The target here is the DUF7344 domain-containing protein from Halobacteria.

Target sequence: MLDSSTLFDLLGERNRRRLLLLLCEEESVTVPDGLRTRGATAREDSGALGANPEDERGSDQLTLRLRHCHLPKLEEEGLVRWDREAGTVTRGPRFASVEPALELIAANPEKFPGDLL

Starting binder design: MEEERERKEIEELLEKQEKRYEAYIEYFEENGVDEKPEEHVRDIFELGKELIEKYPVNAELAKFFLAIFTAAMDALLEENGLSVEDFERYEER

Predicted starting complex, target first:
Amino acid sequence: MLDSSTLFDLLGERNRRRLLLLLCEEESVTVPDGLRTRGATAREDSGALGANPEDERGSDQLTLRLRHCHLPKLEEEGLVRWDREAGTVTRGPRFASVEPALELIAANPEKFPGDLL
Amino acid sequence: MEEERERKEIEELLEKQEKRYEAYIEYFEENGVDEKPEEHVRDIFELGKELIEKYPVNAELAKFFLAIFTAAMDALLEENGLSVEDFERYEER
Repeated sequence: MLDSSTLFDLLGERNRRRLLLLLCEEESVTVPDGLRTRGATAREDSGALGANPEDERGSDQLTLRLRHCHLPKLEEEGLVRWDREAGTVTRGPRFASVEPALELIAANPEKFPGDLL
Repeated sequence: MEEERERKEIEELLEKQEKRYEAYIEYFEENGVDEKPEEHVRDIFELGKELIEKYPVNAELAKFFLAIFTAAMDALLEENGLSVEDFERYEER
């Protein structure tokens, strides 16, 4: 069961929110490629990385955070299934319980601040 | 019976959410923030109420949306140059 404190921590990070929203529309998401411009805080890191010779390092940092922080948290809570060998993420056993909220957000993007989505 | 317990939990969450909604509105008004942040707060709060009415026996869904509402409100505070920590102190007053 998800308690409020765990949910707040889980949903306080943009990449985790964006991954969950993508899974409403797609059966699987390849990480990090499927999240590269949507799930990253691409504004600052991507902008700096796009202008810098360290573009690979920016992608590596997203990949490391996804593998070591974001995906483990989401998987632990049952929201996603992560095939580490294939690099794909699909809906977990608990996804259906929160899907109506995700769908409502996706249907009303203009009502939410731009940074949230 | 189980359905009734879940409904009571959701009602408690909504009451807490309504108090937070009012606190956000008051805080934005006191800090001279324009109408747009209040409009977002109102819209998102109403979406949450619609969701709860459609799924009245799902406390996990209600908790999930509450967390999204909070993240959205924190983003609005930051977009307007306001501190989440300062709002939390204001709310406790």

Every structure and every binding outcome below comes from computation; none was measured in a laboratory.

### F64L

Is F64L, a substitution in the middle of the binder's helix 3, a predicted gain, loss or neutral change for binding? A large predicted loss. In the starting design, F64 sits among the target's L7, L11, L20, V98, A101 and L102, a thoroughly greasy pocket. With leucine there, the modelled complex has no trustworthy arrangement. Leucine is still hydrophobic, but it is smaller and lacks the aromatic ring, which probably leaves the pocket underfilled. The starting design remains the best so far.

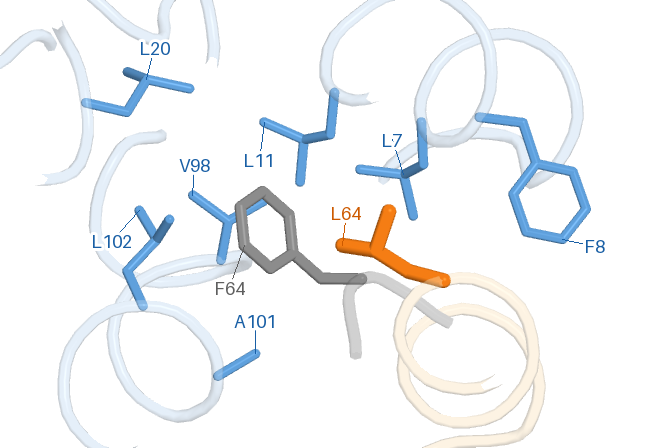
F64L in close-up, with the old side chain in gray, the new one in orange and the target's L7, F8, L11, L20, V98, A101 and L102 in blue. Here and below, any dashes link polar atoms that lie close in one sampled model; the text follows the consensus of the predictions, so the two can differ.

### T70L

What's the predicted verdict on T70L, further along helix 3? Favourable: binding is expected to improve plainly. Both T70 and its replacement L70 rest against the target's F8. Leucine is larger and more hydrophobic, so it probably suits that aromatic neighbour better. Elsewhere, the binder's E60 gains a hydrogen bond to the target's S97, K63 gains one to the backbone of L2, and E79 now touches P113. T70L is carried forward.

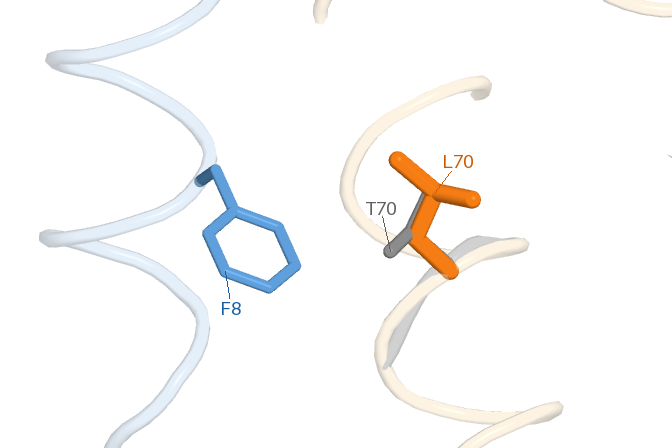
The T70L substitution beside the target's F8.

### I44Q

How would you classify the predicted effect of I44Q, in helix 2, on interface affinity: enhancing, neutral or detrimental? Detrimental, plainly though not drastically. I44 packs against the target's K111 and F112. Q44 keeps F112 and forms a hydrogen bond to the backbone of K111, yet that doesn't rescue the mutant. Glutamine's polarity is probably a poor match for F112. The binder's E79 also loses its contacts with P113, G114 and D115, while I68 picks up R17. The best design so far keeps I44.

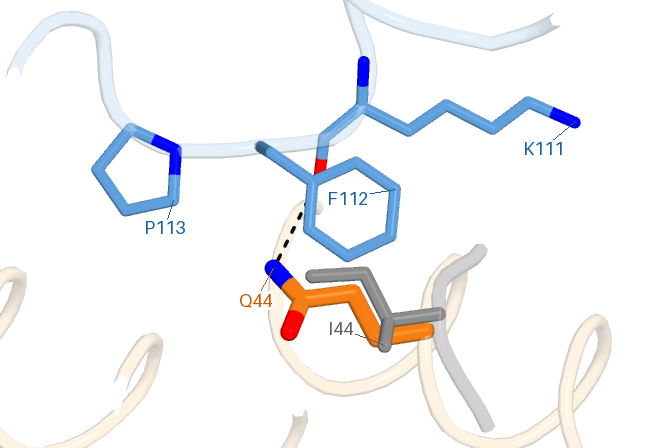
The I44Q substitution with the target's K111, F112 and P113.

### F64L + I68M

True or false: pairing F64L with I68M, one helical turn apart on helix 3, would boost the binder's predicted affinity for the target? False; predicted affinity falls sharply. Before the change, F64 fills the pocket lined by the target's L7, L11, V98, A101 and L102, while I68 covers L11 and I105. The double mutant has no dependable modelled pose. F64L did similar damage alone, so it may account for much of this, but I68M's own share can't be separated. Neither substitution is kept.

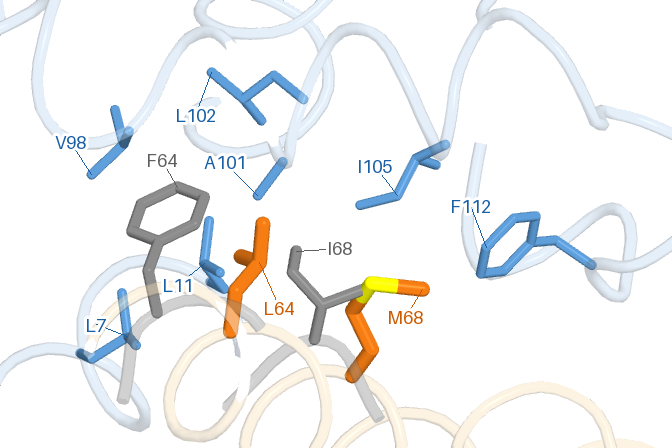
F64L and I68M near the target's L7, L11, V98, A101, L102, I105 and F112.

### L51M + F65V

Would the mutant combining L51M in helix 2 with F65V in helix 3 be predicted to bind more tightly or more loosely than the best design so far? Far more loosely, unfortunately. L51 nestles against the target's P100, A101 and L104, and F65 makes only light contact with A101 and L104. Once both change, the model can't place the binder with any confidence. Both replacements are hydrophobic, so loss of greasiness is not an obvious cause, and the pair can't be untangled. The best design stands.

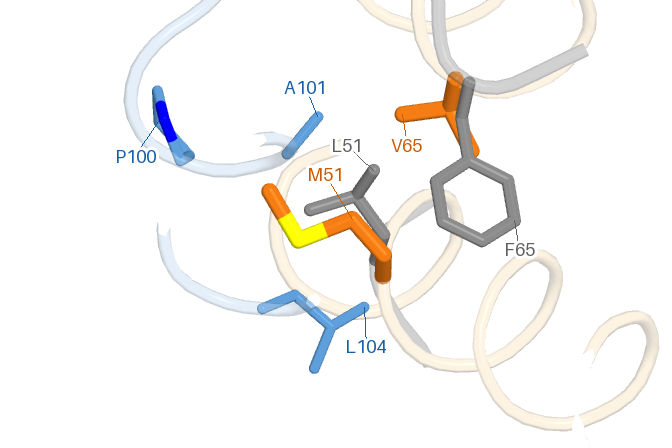
L51M and F65V near the target's P100, A101 and L104.

### L61F

Is L61F, in the first half of helix 3, a gain, a loss or neutral for predicted binding? A loss, and a large one. L61 packs against the target's V98, P100 and A101. Phenylalanine is hydrophobic too, but its bulky ring is probably too large for the space leucine occupies, and the predicted complex no longer settles. L61 stays in the best design.

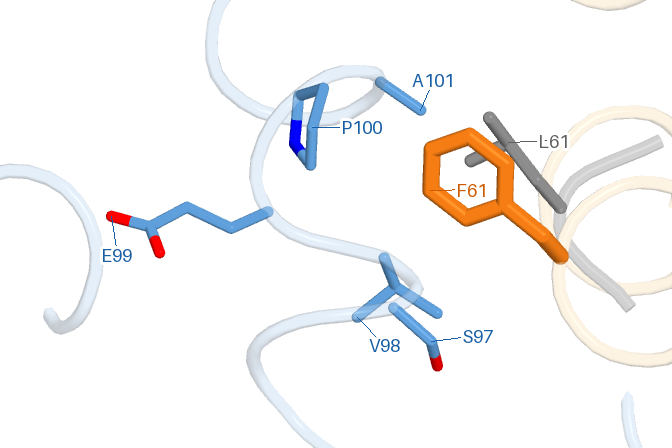
The L61F substitution among the target's S97, V98, E99, P100 and A101.

### I44L + L47M

What's the verdict on I44L plus L47M, two neighbouring changes on helix 2? Unfavourable, with plainly weaker predicted binding. L44 still meets the target's F112 but gives up K111. M47 keeps all of L47's partners: L104, N108, K111 and F112. The binder's E79 also lets go of P113. These are modest shifts between similar hydrophobic side chains, and the contacts don't show which substitution matters more. Both are dropped.

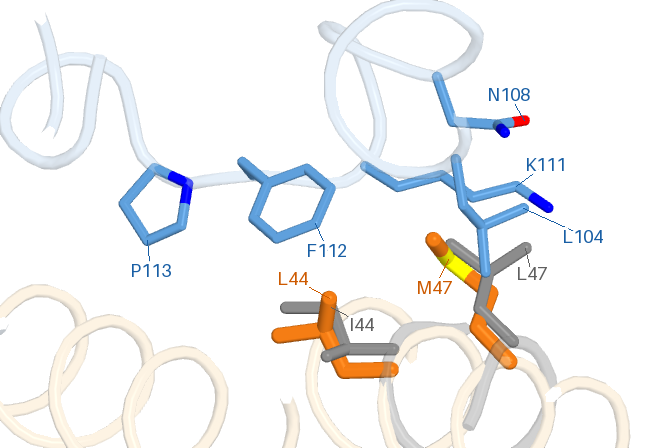
I44L and L47M facing the target's L104, N108, K111, F112 and P113.

### L51G + E79N

Would L51G in helix 2, together with E79N near the end of helix 3, be enhancing, neutral or detrimental to modelled affinity? Strongly detrimental. L51 covers the target's P100, A101 and L104. E79 touches P113 and hydrogen-bonds to the backbone of G114 and D115, though its negative charge also lies near D115's. The mutant yields no reliable pose. Glycine removes L51's whole side chain, a likely contributor, but E79N is not tested alone. The best design keeps L51 and E79.

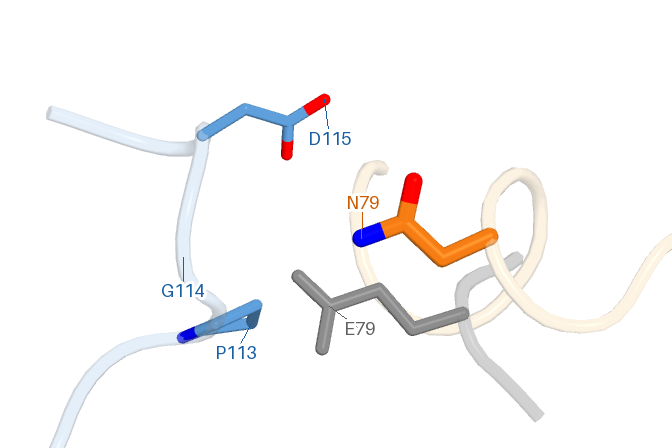
The E79N substitution near the target's P113, G114 and D115.

### A67W + A75E

True or false: A67W plus A75E, both on helix 3, would raise the binder's predicted affinity? False; it drops a long way. W67 actually adds the target's F8 to A67's existing partners, L7 and L11. E75 still touches P113, but brings a negative charge close to the like-charged D115, a plausible handicap. Contacts made by the binder's I44, E60 and K63 to K111, S97 and L2 also disappear. More contact at one position doesn't guarantee a better prediction, and the blame can't be divided. Both alanines remain.

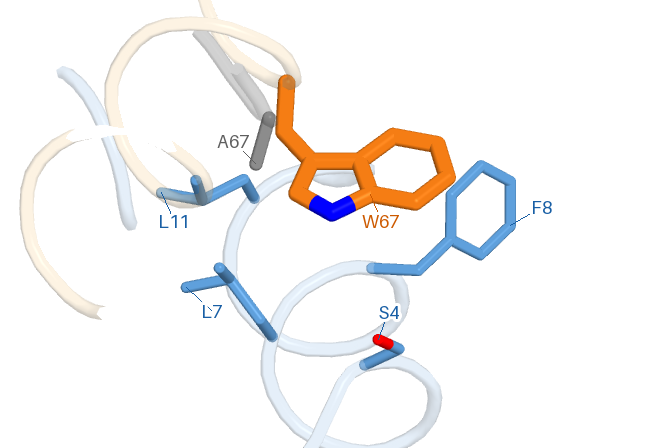
The A67W substitution beside the target's S4, L7, F8 and L11.

### A71G

Is the A71G mutant, altered on helix 3, expected to hold the target more tightly or more loosely than the best design so far? Much more loosely. A71 only grazes the target's L11, R17 and L116, so its contacts don't explain so large a fall. Glycine has no side chain and tends to make helices more flexible, which may be part of the reason the modelled pose is lost. A71 is retained for now.

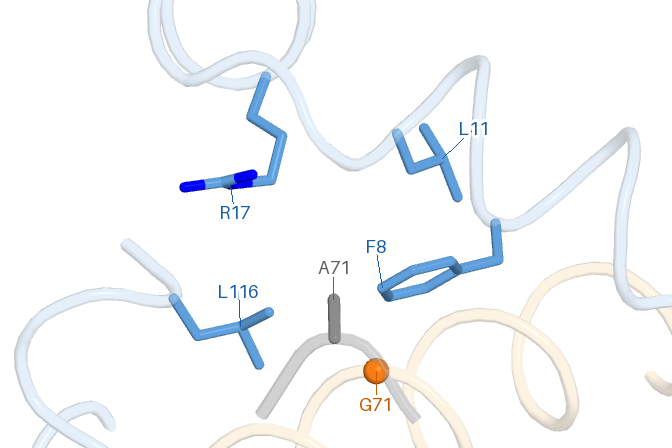
The A71G substitution near the target's F8, L11, R17 and L116.

### E60P

Should E60P, near the start of helix 3, be labelled a predicted gain, loss or neutral change? A plain loss. E60 forms a salt bridge with the target's R94 and a hydrogen bond to S97. P60 makes only faint contact with L2, S97 and V98. Proline carries no charge to pair with R94, which probably explains at least some of the decline. The best design keeps its glutamate.

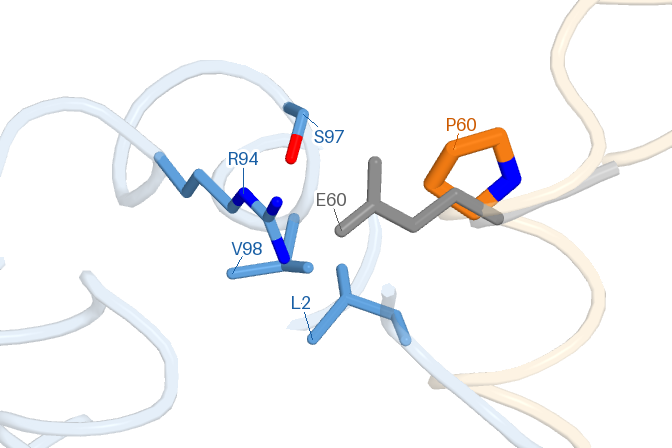
The E60P substitution near the target's L2, R94, S97 and V98.

### I68A

What's the predicted verdict on I68A, in the middle of helix 3? Unfavourable, with far weaker binding. I68 packs against the target's L11 and I105. Alanine is hydrophobic but much smaller, so it likely leaves a gap between them, and the model finds no convincing placement for the mutant. Isoleucine stays.

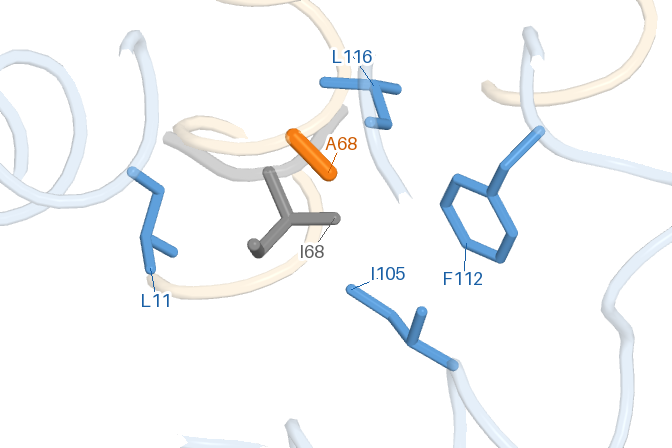
The I68A substitution near the target's L11, I105, F112 and L116.

### D43S + L47Y

How does D43S plus L47Y, both on helix 2, affect computed affinity: enhancing, neutral or detrimental? Detrimental, by a wide margin. D43 lies against the target's K111, where opposite charges suit each other. L47 spans L104, N108, K111 and F112. Serine gives up the negative charge, and tyrosine adds bulk and a polar group, so either could be harmful. The mutant has no credible pose to settle the matter. Neither change is adopted.

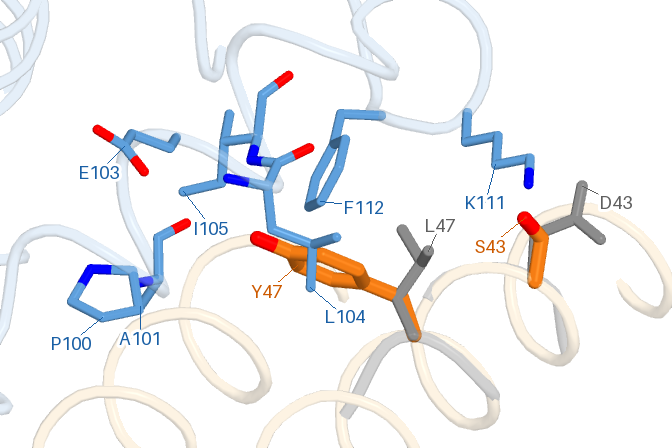
D43S and L47Y, laid onto the earlier design's pose, with the target's P100, A101, E103, L104, I105, K111 and F112.

### L61I + A72Q

True or false: L61I plus A72Q, both on helix 3, would boost predicted affinity for the target? False; it goes down steeply. L61 packs against the target's V98, P100 and A101, while A72 touches P113 and L116. No stable prediction emerges for the double mutant. Glutamine is larger and more polar than alanine, which may sit badly beside P113 and L116, but L61I could be equally responsible. The best design is unchanged.

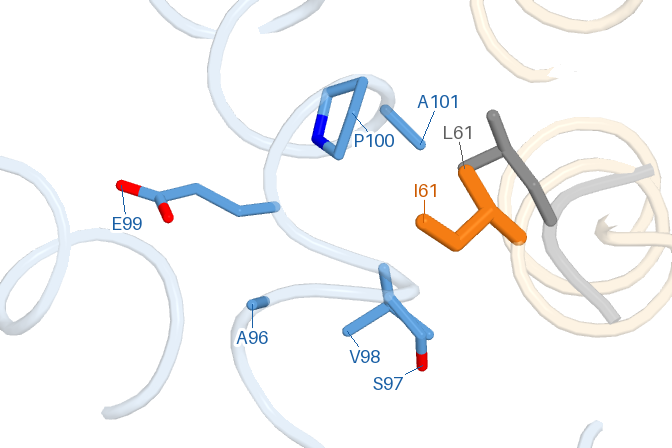
The L61I substitution, laid onto the earlier design's pose, among the target's A96, S97, V98, E99, P100 and A101.

### L51V

Does the L51V mutant, changed on helix 2, have tighter or looser predicted binding than the best design so far? Looser, by a plain margin. V51 keeps the target's L104 but loses P100 and A101. Valine is hydrophobic yet shorter than leucine, which probably explains the reduced coverage. The binder's K63 also loses its hydrogen bond to the backbone of L2. L51 stays.

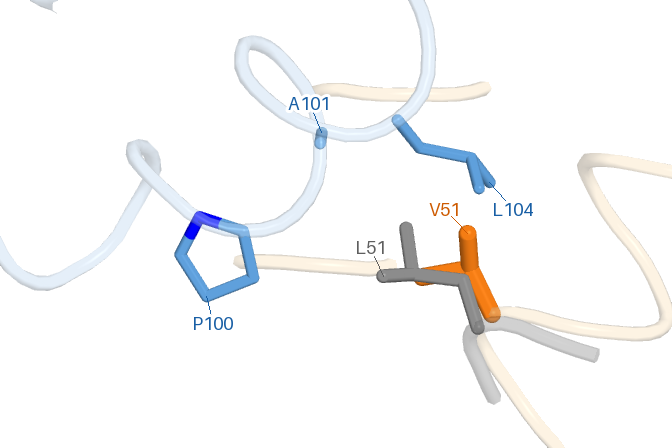
The L51V substitution with the target's P100, A101 and L104.

### A71I + A75S

Is A71I plus A75S, one turn apart on helix 3, a gain, a loss or neutral for predicted binding? A plain gain. Where A71 made only glancing contact, I71 packs against the target's F8, L11, G12 and L116. S75 keeps P113 and adds a hydrogen bond to D115. Some contacts vanish: K63 with L2, A67 with L11, and E79 with the backbone of D115. Isoleucine's larger hydrophobic surface probably helps, though the two substitutions aren't separated. Both are carried forward.

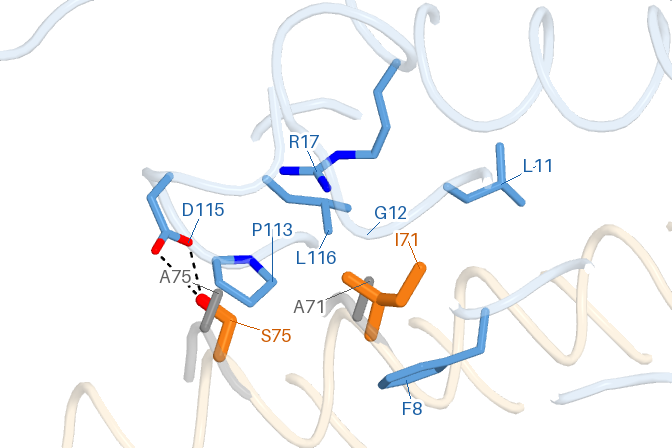
A71I and A75S near the target's F8, L11, G12, R17, P113, D115 and L116.

### S75Y + E79K

What's the verdict on S75Y plus E79K, in the last stretch of helix 3? Favourable: predicted binding plainly improves again. Y75 gives up the hydrogen bond to the target's D115 but covers P113 and L116. K79 makes no steady contact, losing E79's links to P113 and G114, yet it also removes a negative charge from D115's vicinity. That relief, or tyrosine's larger aromatic surface, may explain the gain; the pair doesn't reveal which. Nearby, the binder's H40 shifts from K111 towards F112 and P113. Both substitutions join the best design.

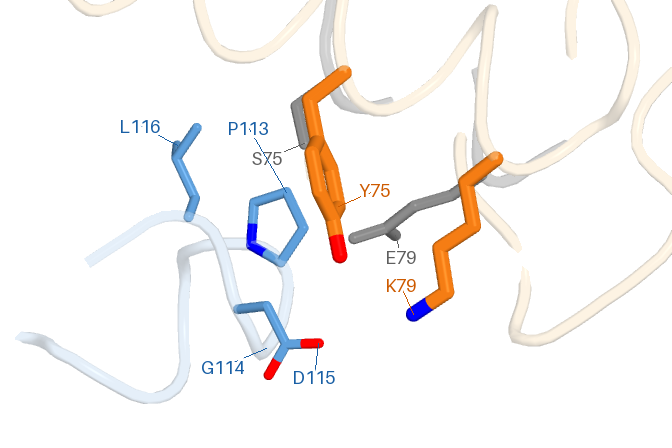
S75Y and E79K near the target's P113, G114, D115 and L116.

### L51Y

Would L51Y, on helix 2, be enhancing, neutral or detrimental to predicted affinity? Detrimental, and severely so. Y51 still touches the target's P100 and L104 but loses A101. The binder's Y55 drops P100, while F65 trades I105 for A101 and L104, and K63 reaches D3. Tyrosine is bulkier and more polar than leucine, so it probably fits this greasy spot poorly. The best design keeps L51.

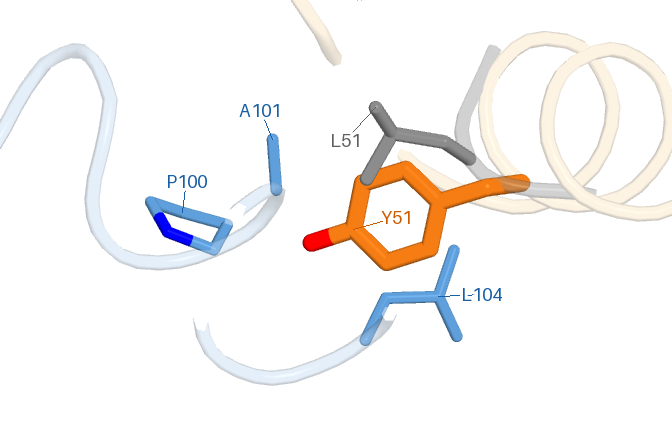
The L51Y substitution with the target's P100, A101 and L104.

### The best design overall

The overall best is the starting design with T70L, A71I, A75Y and E79K, position 75 having passed through serine on the way. It is predicted to bind far better than the start.

Final binder design: MEEERERKEIEELLEKQEKRYEAYIEYFEENGVDEKPEEHVRDIFELGKELIEKYPVNAELAKFFLAIFLIAMDYLLEKNGLSVEDFERYEER

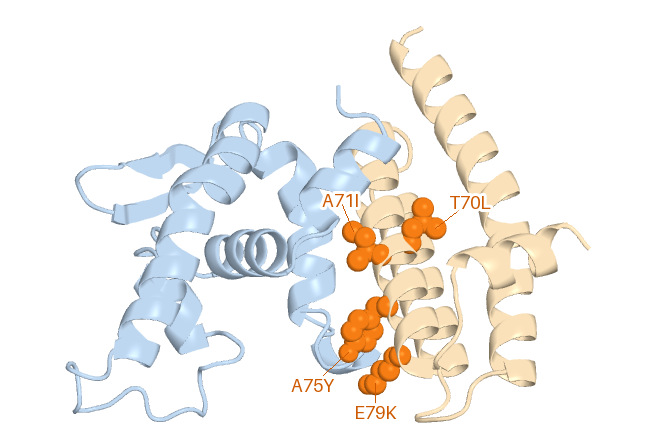
The whole final complex, with the target in pale blue, the binder in pale orange and the side chains that differ from the start as orange spheres.

### What this target wants from a binder

The predictions favor a hydrophobic core on the binder's helix 3, with side chains closely matched in size. F64 fills the pocket around the target's L7, L11, V98, A101 and L102, and leucine doesn't replace it. L61 suits V98, P100 and A101 better than phenylalanine does, and I68 needs more bulk than alanine offers. Isoleucine at 61 and methionine at 68 appear only in losing pairs, so their individual effects stay open.

On helix 2, L51 is the clearest lesson: valine and tyrosine each weaken predicted binding on their own. At 44, isoleucine is favored over glutamine against F112. L47 is best left as leucine on present evidence, though its replacements were tried only in combination.

Further along helix 3, the predictions favor leucine at 70 beside F8. Isoleucine at 71 and tyrosine at 75 look promising near L11, P113 and L116, although each arrived with a partner. Glycine at 71 is one to avoid.

Charge matters at the edges. Glutamate at 60 suits R94, and aspartate at 43 is a sensible match for K111. Near D115, extra negative charge looks unwise, though that rests on paired substitutions. Overall, the predictions favor preserving the fitted core and adding hydrophobic cover where the starting design touches the target only lightly.